Reading a nanobody interface, one mutant at a time

The target is a DUF1127 domain-containing protein from Loktanella: MTYNSNIAPHVSSSSFGQVVVDAFADLRDAFARRRAYRTTARDLNALSDYELADIGVTRDMIADIARSGAARV

The starting binder is a nanobody, numbered sequentially along its chain: EVQLVESGGGLVQPGGSLRLSCTTSTSGSTVLLNGWYRQAPGKQRELVASITIGGQTNYADSMKGRFTISRDNARNTVFLEMNNLTTEDTAVYYCNALALDRSDRLYIYWGQGTQVTVSS

Predicted starting complex, target first:
Amino acid sequence: MTYNSNIAPHVSSSSFGQVVVDAFADLRDAFARRRAYRTTARDLNALSDYELADIGVTRDMIADIARSGAARV
Amino acid sequence: EVQLVESGGGLVQPGGSLRLSCTTSTSGSTVLLNGWYRQAPGKQRELVASITIGGQTNYADSMKGRFTISRDNARNTVFLEMNNLTTEDTAVYYCNALALDRSDRLYIYWGQGTQVTVSS
Repeated sequence: MTYNSNIAPHVSSSSFGQVVVDAFADLRDAFARRRAYRTTARDLNALSDYELADIGVTRDMIADIARSGAARV
Repeated sequence: EVQLVESGGGLVQPGGSLRLSCTTSTSGSTVLLNGWYRQAPGKQRELVASITIGGQTNYADSMKGRFTISRDNARNTVFLEMNNLTTEDTAVYYCNALALDRSDRLYIYWGQGTQVTVSS
């Protein structure tokens, strides 16, 4: 066999080890995003209606804003 | 850290139109909402409009129908399109941003303002 039509480097890793690493990373990231959402929503909801209006926020916008904050995680 | 640069102000005749722009640059912060405000001589600053990164808008009642806020998320730029201007719209217009820092704390950042003058 002197010819190989597929020359890309082949990187082998244990599929069990890779599955475990990926699962932990996914859980960590999901947890961080949930914490970020709750923190932003809590901080905005703690403001009075007057304070929210002063910064251009209505209460129905808070969920949208908190989702955007969580998405950066 | 968030920096905001307004542009597009100037002198316009009554009935005319202007489009204001506000370019946002960030370092370590994430913008969640932008707003446009204005302050006429002798008056308090008032909200004109605000927009979330997700596209949800809020307009002051006195501005409906004439002003439109929009955002280009790819360019981090927020716009205020102003139509049917009158002398009562003469003011300094300010852009702001509500942003999260790396520690999940909320801050408000303000631009320096751009003058809009509506005069014959």

The target's site is mostly helical, spanning R35 to L44 and D54 to R72, with a loop at G56, V57 and T58. The binder meets it with all three CDRs and some framework. Every structure and verdict here comes from computation, and no affinity has been measured.

Q: In CDR2, binder N58 hydrogen-bonds to the backbone of target G56 and rests on M61. Does N58->R weaken predicted binding?

A: Yes, greatly. Arginine touches target T58 and M61 without that hydrogen bond, and binder T52 loses M61. The long side chain probably fits poorly here.

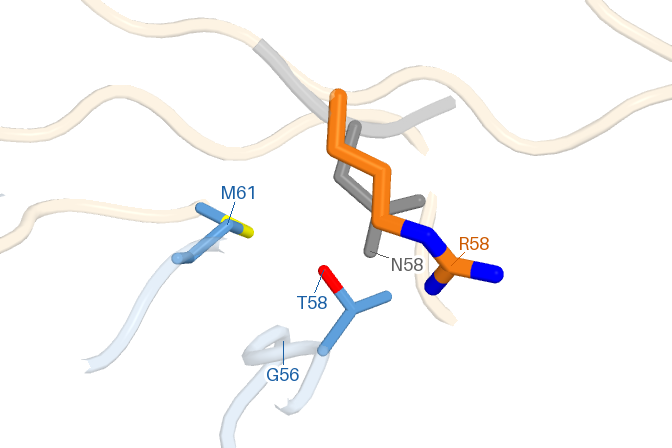
N58->R beside target G56, T58 and M61, with the old side chain gray, the new one orange and the target blue. Only one of the repeated predictions is pictured each time, with dashes for its possible hydrogen bonds; a bond that most other predictions lack is treated as absent in the text.

Q: In CDR3, binder D104 forms a salt bridge with target R72, and binder L106 contacts target L44. Do D104->E and L106->F together improve on the starting design?

A: No, predicted binding declines. The bridge survives and phenylalanine adds target T40, but binder L100 loses target G69. Either larger residue might displace the loop.

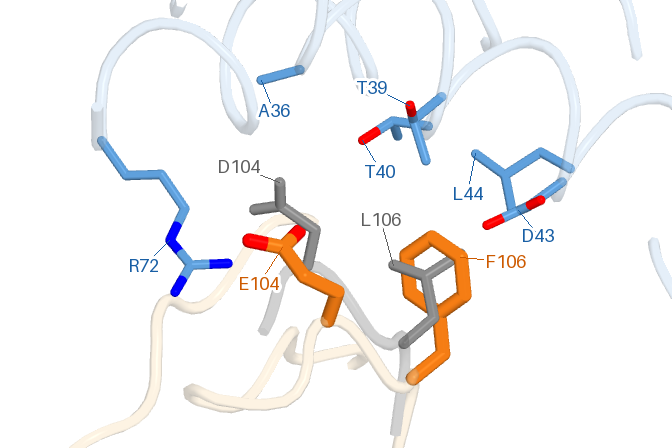
D104->E and L106->F with target T40, L44 and R72.

Q: Binder S50, in CDR2, sits against target G56 and hydrogen-bonds to its backbone. Is S50->N a gain or a loss?

A: A large predicted loss, with no reliable bound arrangement emerging. Such a close approach to the backbone may leave room only for a small side chain.

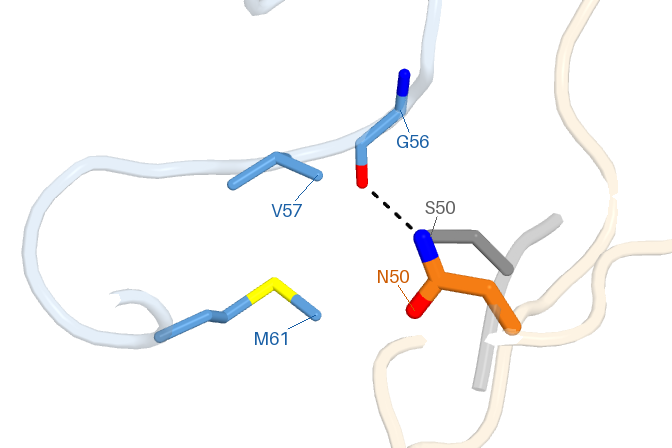
S50->N near target G56, V57 and M61.

Q: Binder L32, in CDR1, lies on target I65 and S68, while binder D101, in CDR3, grazes target R72. Do L32->Y and D101->S raise, lower or preserve binding?

A: They lower predicted binding sharply, leaving the binder's placement uncertain. Tyrosine may crowd the helix, but we cannot separate the two mutations.

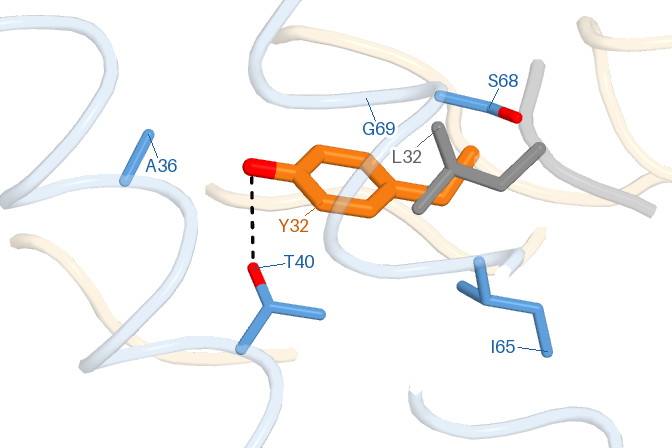
L32->Y near target I65, S68 and G69.

Q: Binder Q56, in CDR2, hydrogen-bonds to target D60 and touches M61, and binder I108, in CDR3, touches target I55. How do Q56->L and I108->V affect the bound state?

A: It is predicted to be stabilised, and both carry forward in the best design so far. Leucine gives up the hydrogen bond and covers target M61 and D64, while valine retains I55. Nonpolar cover for the methionine may help, though either mutation could be responsible.

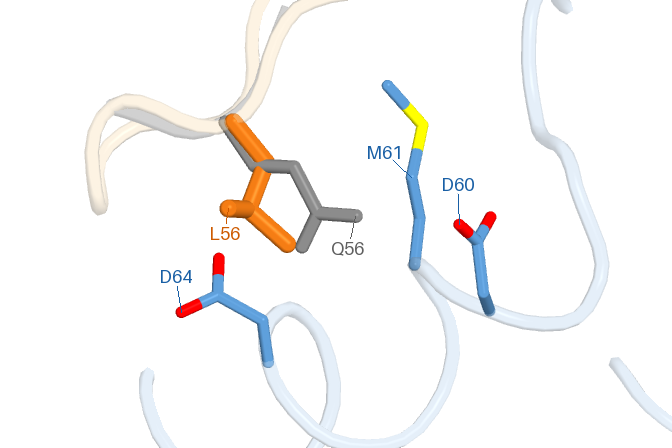
Q56->L with target D60, M61 and D64.

Q: Binder L98, in CDR3, brushes target L44, I55, V57 and I65. Does L98->H make a weaker binder?

A: Yes, much weaker in the prediction. Histidine contacts target I55, but binder Y37 loses its hydrogen bond to target G56, and CDR2 contacts slip. A polar ring probably suits these greasy surroundings poorly.

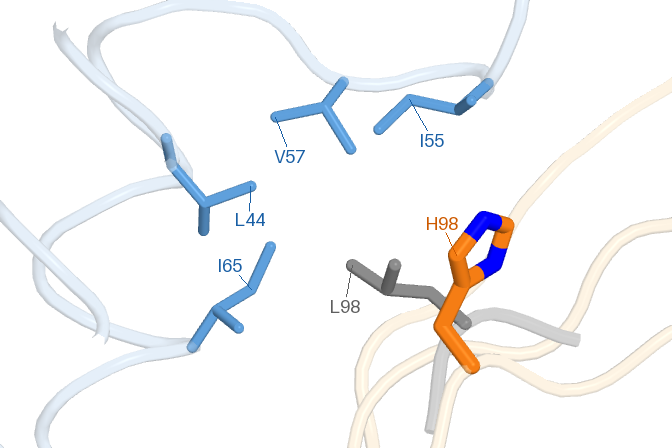
L98->H among target L44, I55, V57 and I65.

Q: Binder N58 now rests on target T58 and M61. Does N58->P improve on the best design so far?

A: No, predicted binding falls steeply. Proline keeps only M61, and binder T52 loses target M61, I65 and its hydrogen bond to D64. The rigid ring may distort CDR2.

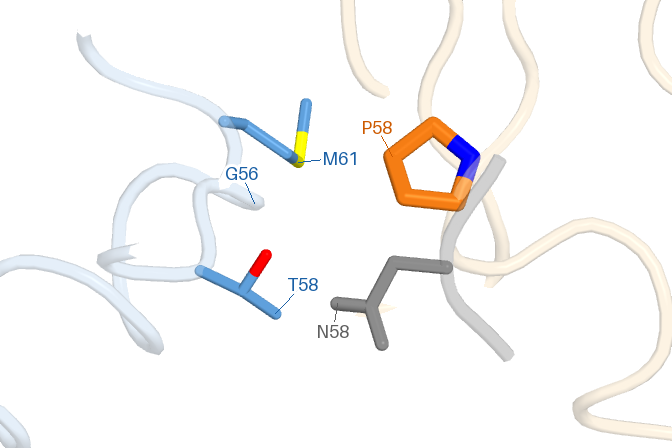
N58->P beside target G56, T58 and M61.

Q: Binder L56 covers target M61 and D64. Is L56->G a gain or a loss?

A: A predicted loss. Glycine scarcely reaches D64, and binder T52 and N58 also shed contacts. A side chain here seems to help seat CDR2.

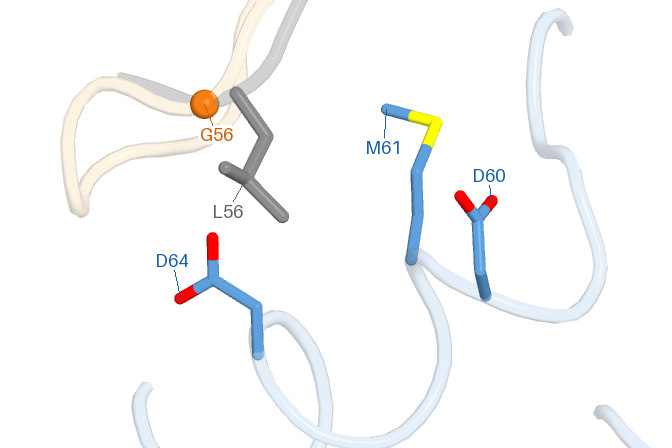
L56->G with target D60, M61 and D64.

Q: Binder L100, in CDR3, leans on target G69 and R72. Does L100->I raise, lower or preserve binding?

A: It raises predicted binding and joins the best design so far. Isoleucine keeps R72 but loses G69, so the contacts do not explain the gain. Branching nearer the backbone might steady the loop.

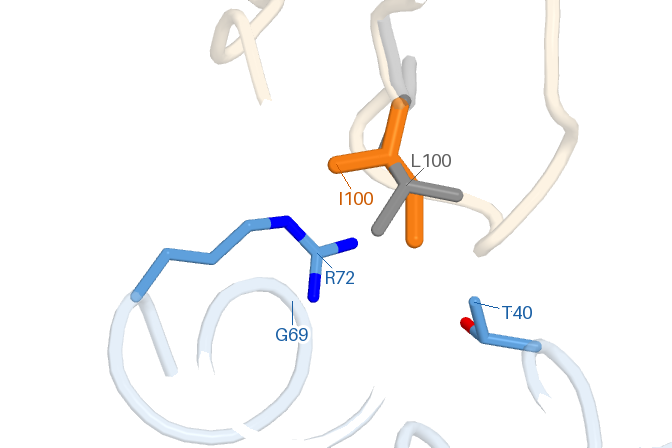
L100->I near target T40, G69 and R72.

Q: Binder L106 now touches target T40 and L44. What does L106->F alone do to the bound state?

A: It is predicted to be destabilised. Phenylalanine has the same partners, but binder L32 and L33 lose contacts and Y37 loses its hydrogen bond to target I55. The ring may shift the binder, which could also explain the decline alongside D104->E.

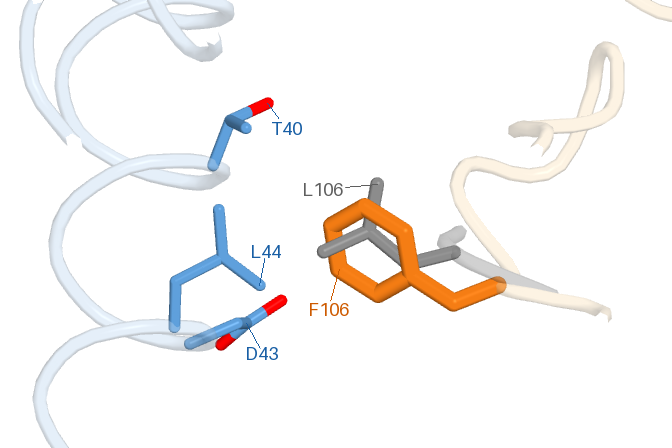
L106->F with target T40, D43 and L44.

Q: Binder T57, in CDR2, only skims target M61. Does T57->L weaken binding?

A: No, predicted binding is about unchanged, and threonine stays. Leucine hardly reaches M61 either, so its greasiness probably goes unused.

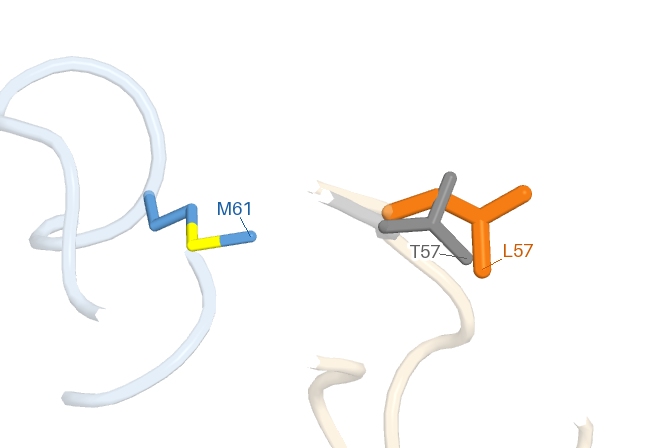
T57->L near target M61.

Q: Given that same faint contact with target M61, does binder T57->M improve on the best design so far?

A: No, the two are predicted to be on a par, and threonine again stays. Even flexible methionine only grazes M61, suggesting a peripheral position.

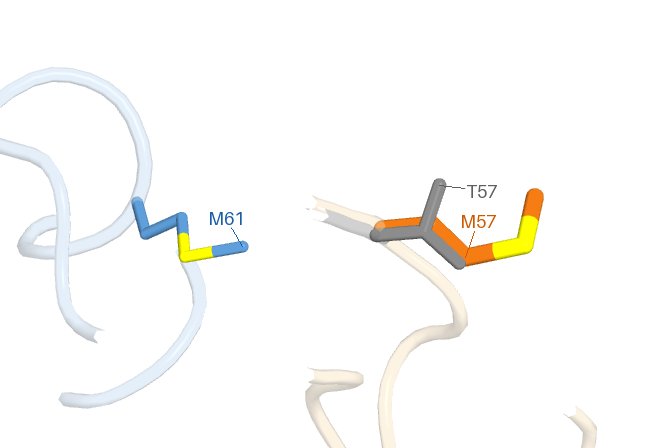
T57->M near target M61.

Q: Binder D104 touches target A36 and pairs with R72, while binder L106 lies on target T40 and L44. Are D104->T and L106->G a gain or a loss?

A: A large predicted loss. Threonine keeps only A36, glycine has no lasting contact, and binder I100 and D101 also lose R72. Removing both charge and packing probably loosens CDR3, with each mutation's share unknown.

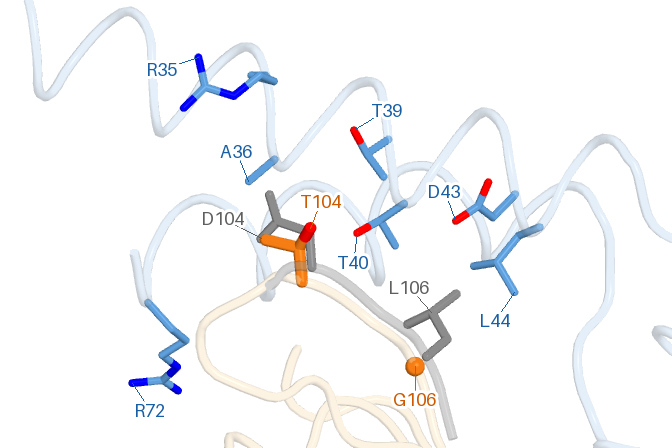
D104->T and L106->G with target A36, T40, L44 and R72.

Q: Binder I53, in CDR2, rests on target S68. Does I53->V raise, lower or preserve binding?

A: It roughly preserves predicted binding and is not kept. Valine hardly reaches S68, so that contact seems to contribute little.

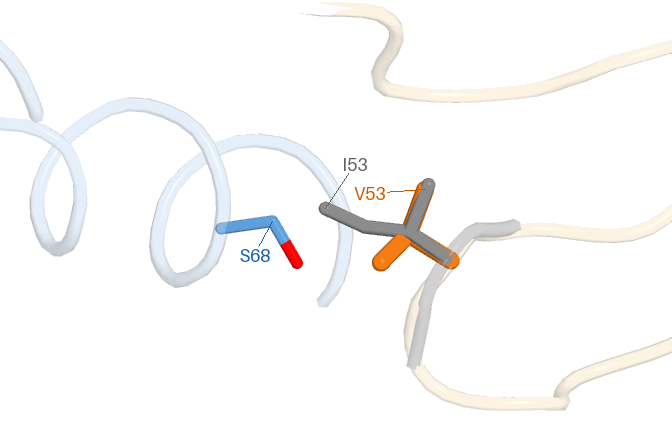
I53->V beside target S68.

Q: Binder T30, in CDR1, contacts target R72, and binder T57 skims target M61. How do T30->N and T57->R affect the bound state?

A: It is essentially unaltered in the prediction, and neither is kept. Asparagine still meets R72 and arginine barely meets M61, suggesting that both positions have some latitude.

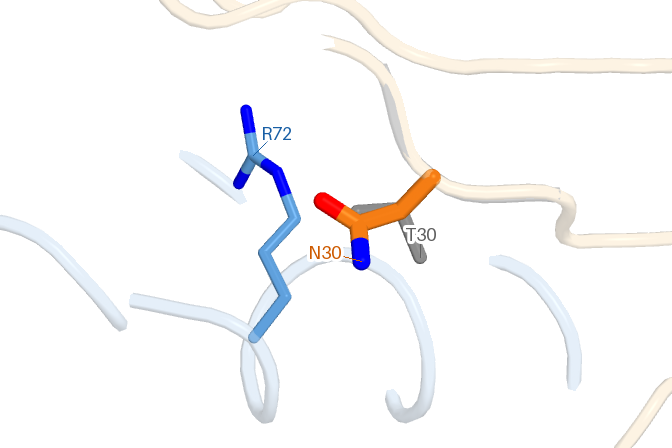
T30->N beside target R72.

Q: Binder N58 still sits on target T58 and M61. Does N58->I make a weaker binder?

A: Yes, weaker as modelled. Isoleucine retains only T58, and binder T52 loses M61, as it does with arginine and proline at position 58. Asparagine's compact, polar shape may best preserve this corner.

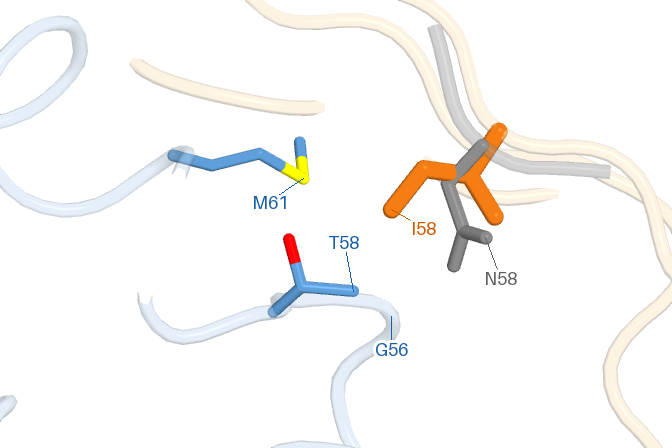
N58->I beside target G56, T58 and M61.

Q: Binder D104 meets target A36 and R72, and binder L106 meets target T40 and L44. Do D104->N and L106->P improve on the best design so far?

A: No, predicted binding declines sharply. Asparagine touches A36 and T39 and hydrogen-bonds to R72 and, through backbone, to T40, while proline meets D43 and L44. Yet the salt bridge is gone and CDR2 loses contacts. The missing charge, a kinked loop or both may outweigh the additions.

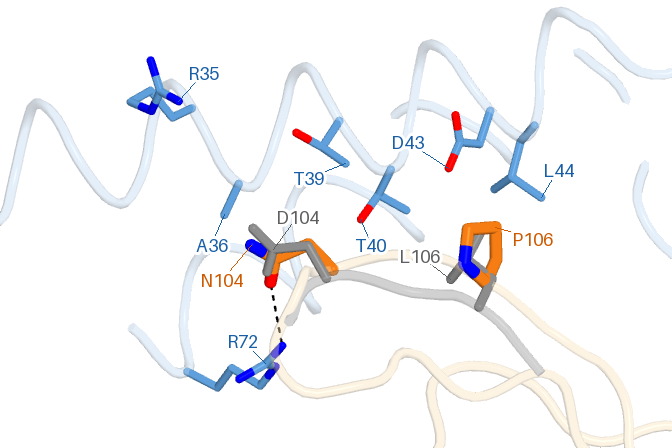
D104->N and L106->P with target A36, T39, T40, D43, L44 and R72.

The best design overall carries Q56->L, L100->I and I108->V, and is predicted to bind far better than the start, with a confidently modelled interface: EVQLVESGGGLVQPGGSLRLSCTTSTSGSTVLLNGWYRQAPGKQRELVASITIGGLTNYADSMKGRFTISRDNARNTVFLEMNNLTTEDTAVYYCNALAIDRSDRLYVYWGQGTQVTVSS

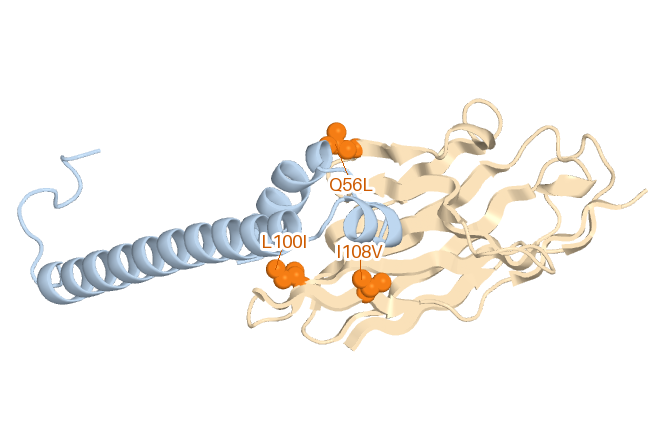
The whole final complex, with the target pale blue, the binder pale orange and the changed side chains as orange spheres.

What does this target want? At its D54 to G56 backbone, the predictions favor hydrogen bonds from binder Y37 and a small S50. Around target M61, they favor binder N58, leucine at 56, and T52 hydrogen-bonded to target D64. Across target L44, I55 and I65, they favor medium aliphatic side chains: binder L32, L98, L106 and V108. At target R72, they favor isoleucine at binder 100 and an acidic D104, although position 104 is never changed alone. Binder positions 30, 53 and 57 tolerate the substitutions tried.

The predictions argue against enlarging binder S50, replacing N58, putting histidine at 98 or phenylalanine at 106, and stripping the side chain from 56. Tyrosine at 32 and glycine or proline at 106 are also suspect, though each appears only with a second mutation.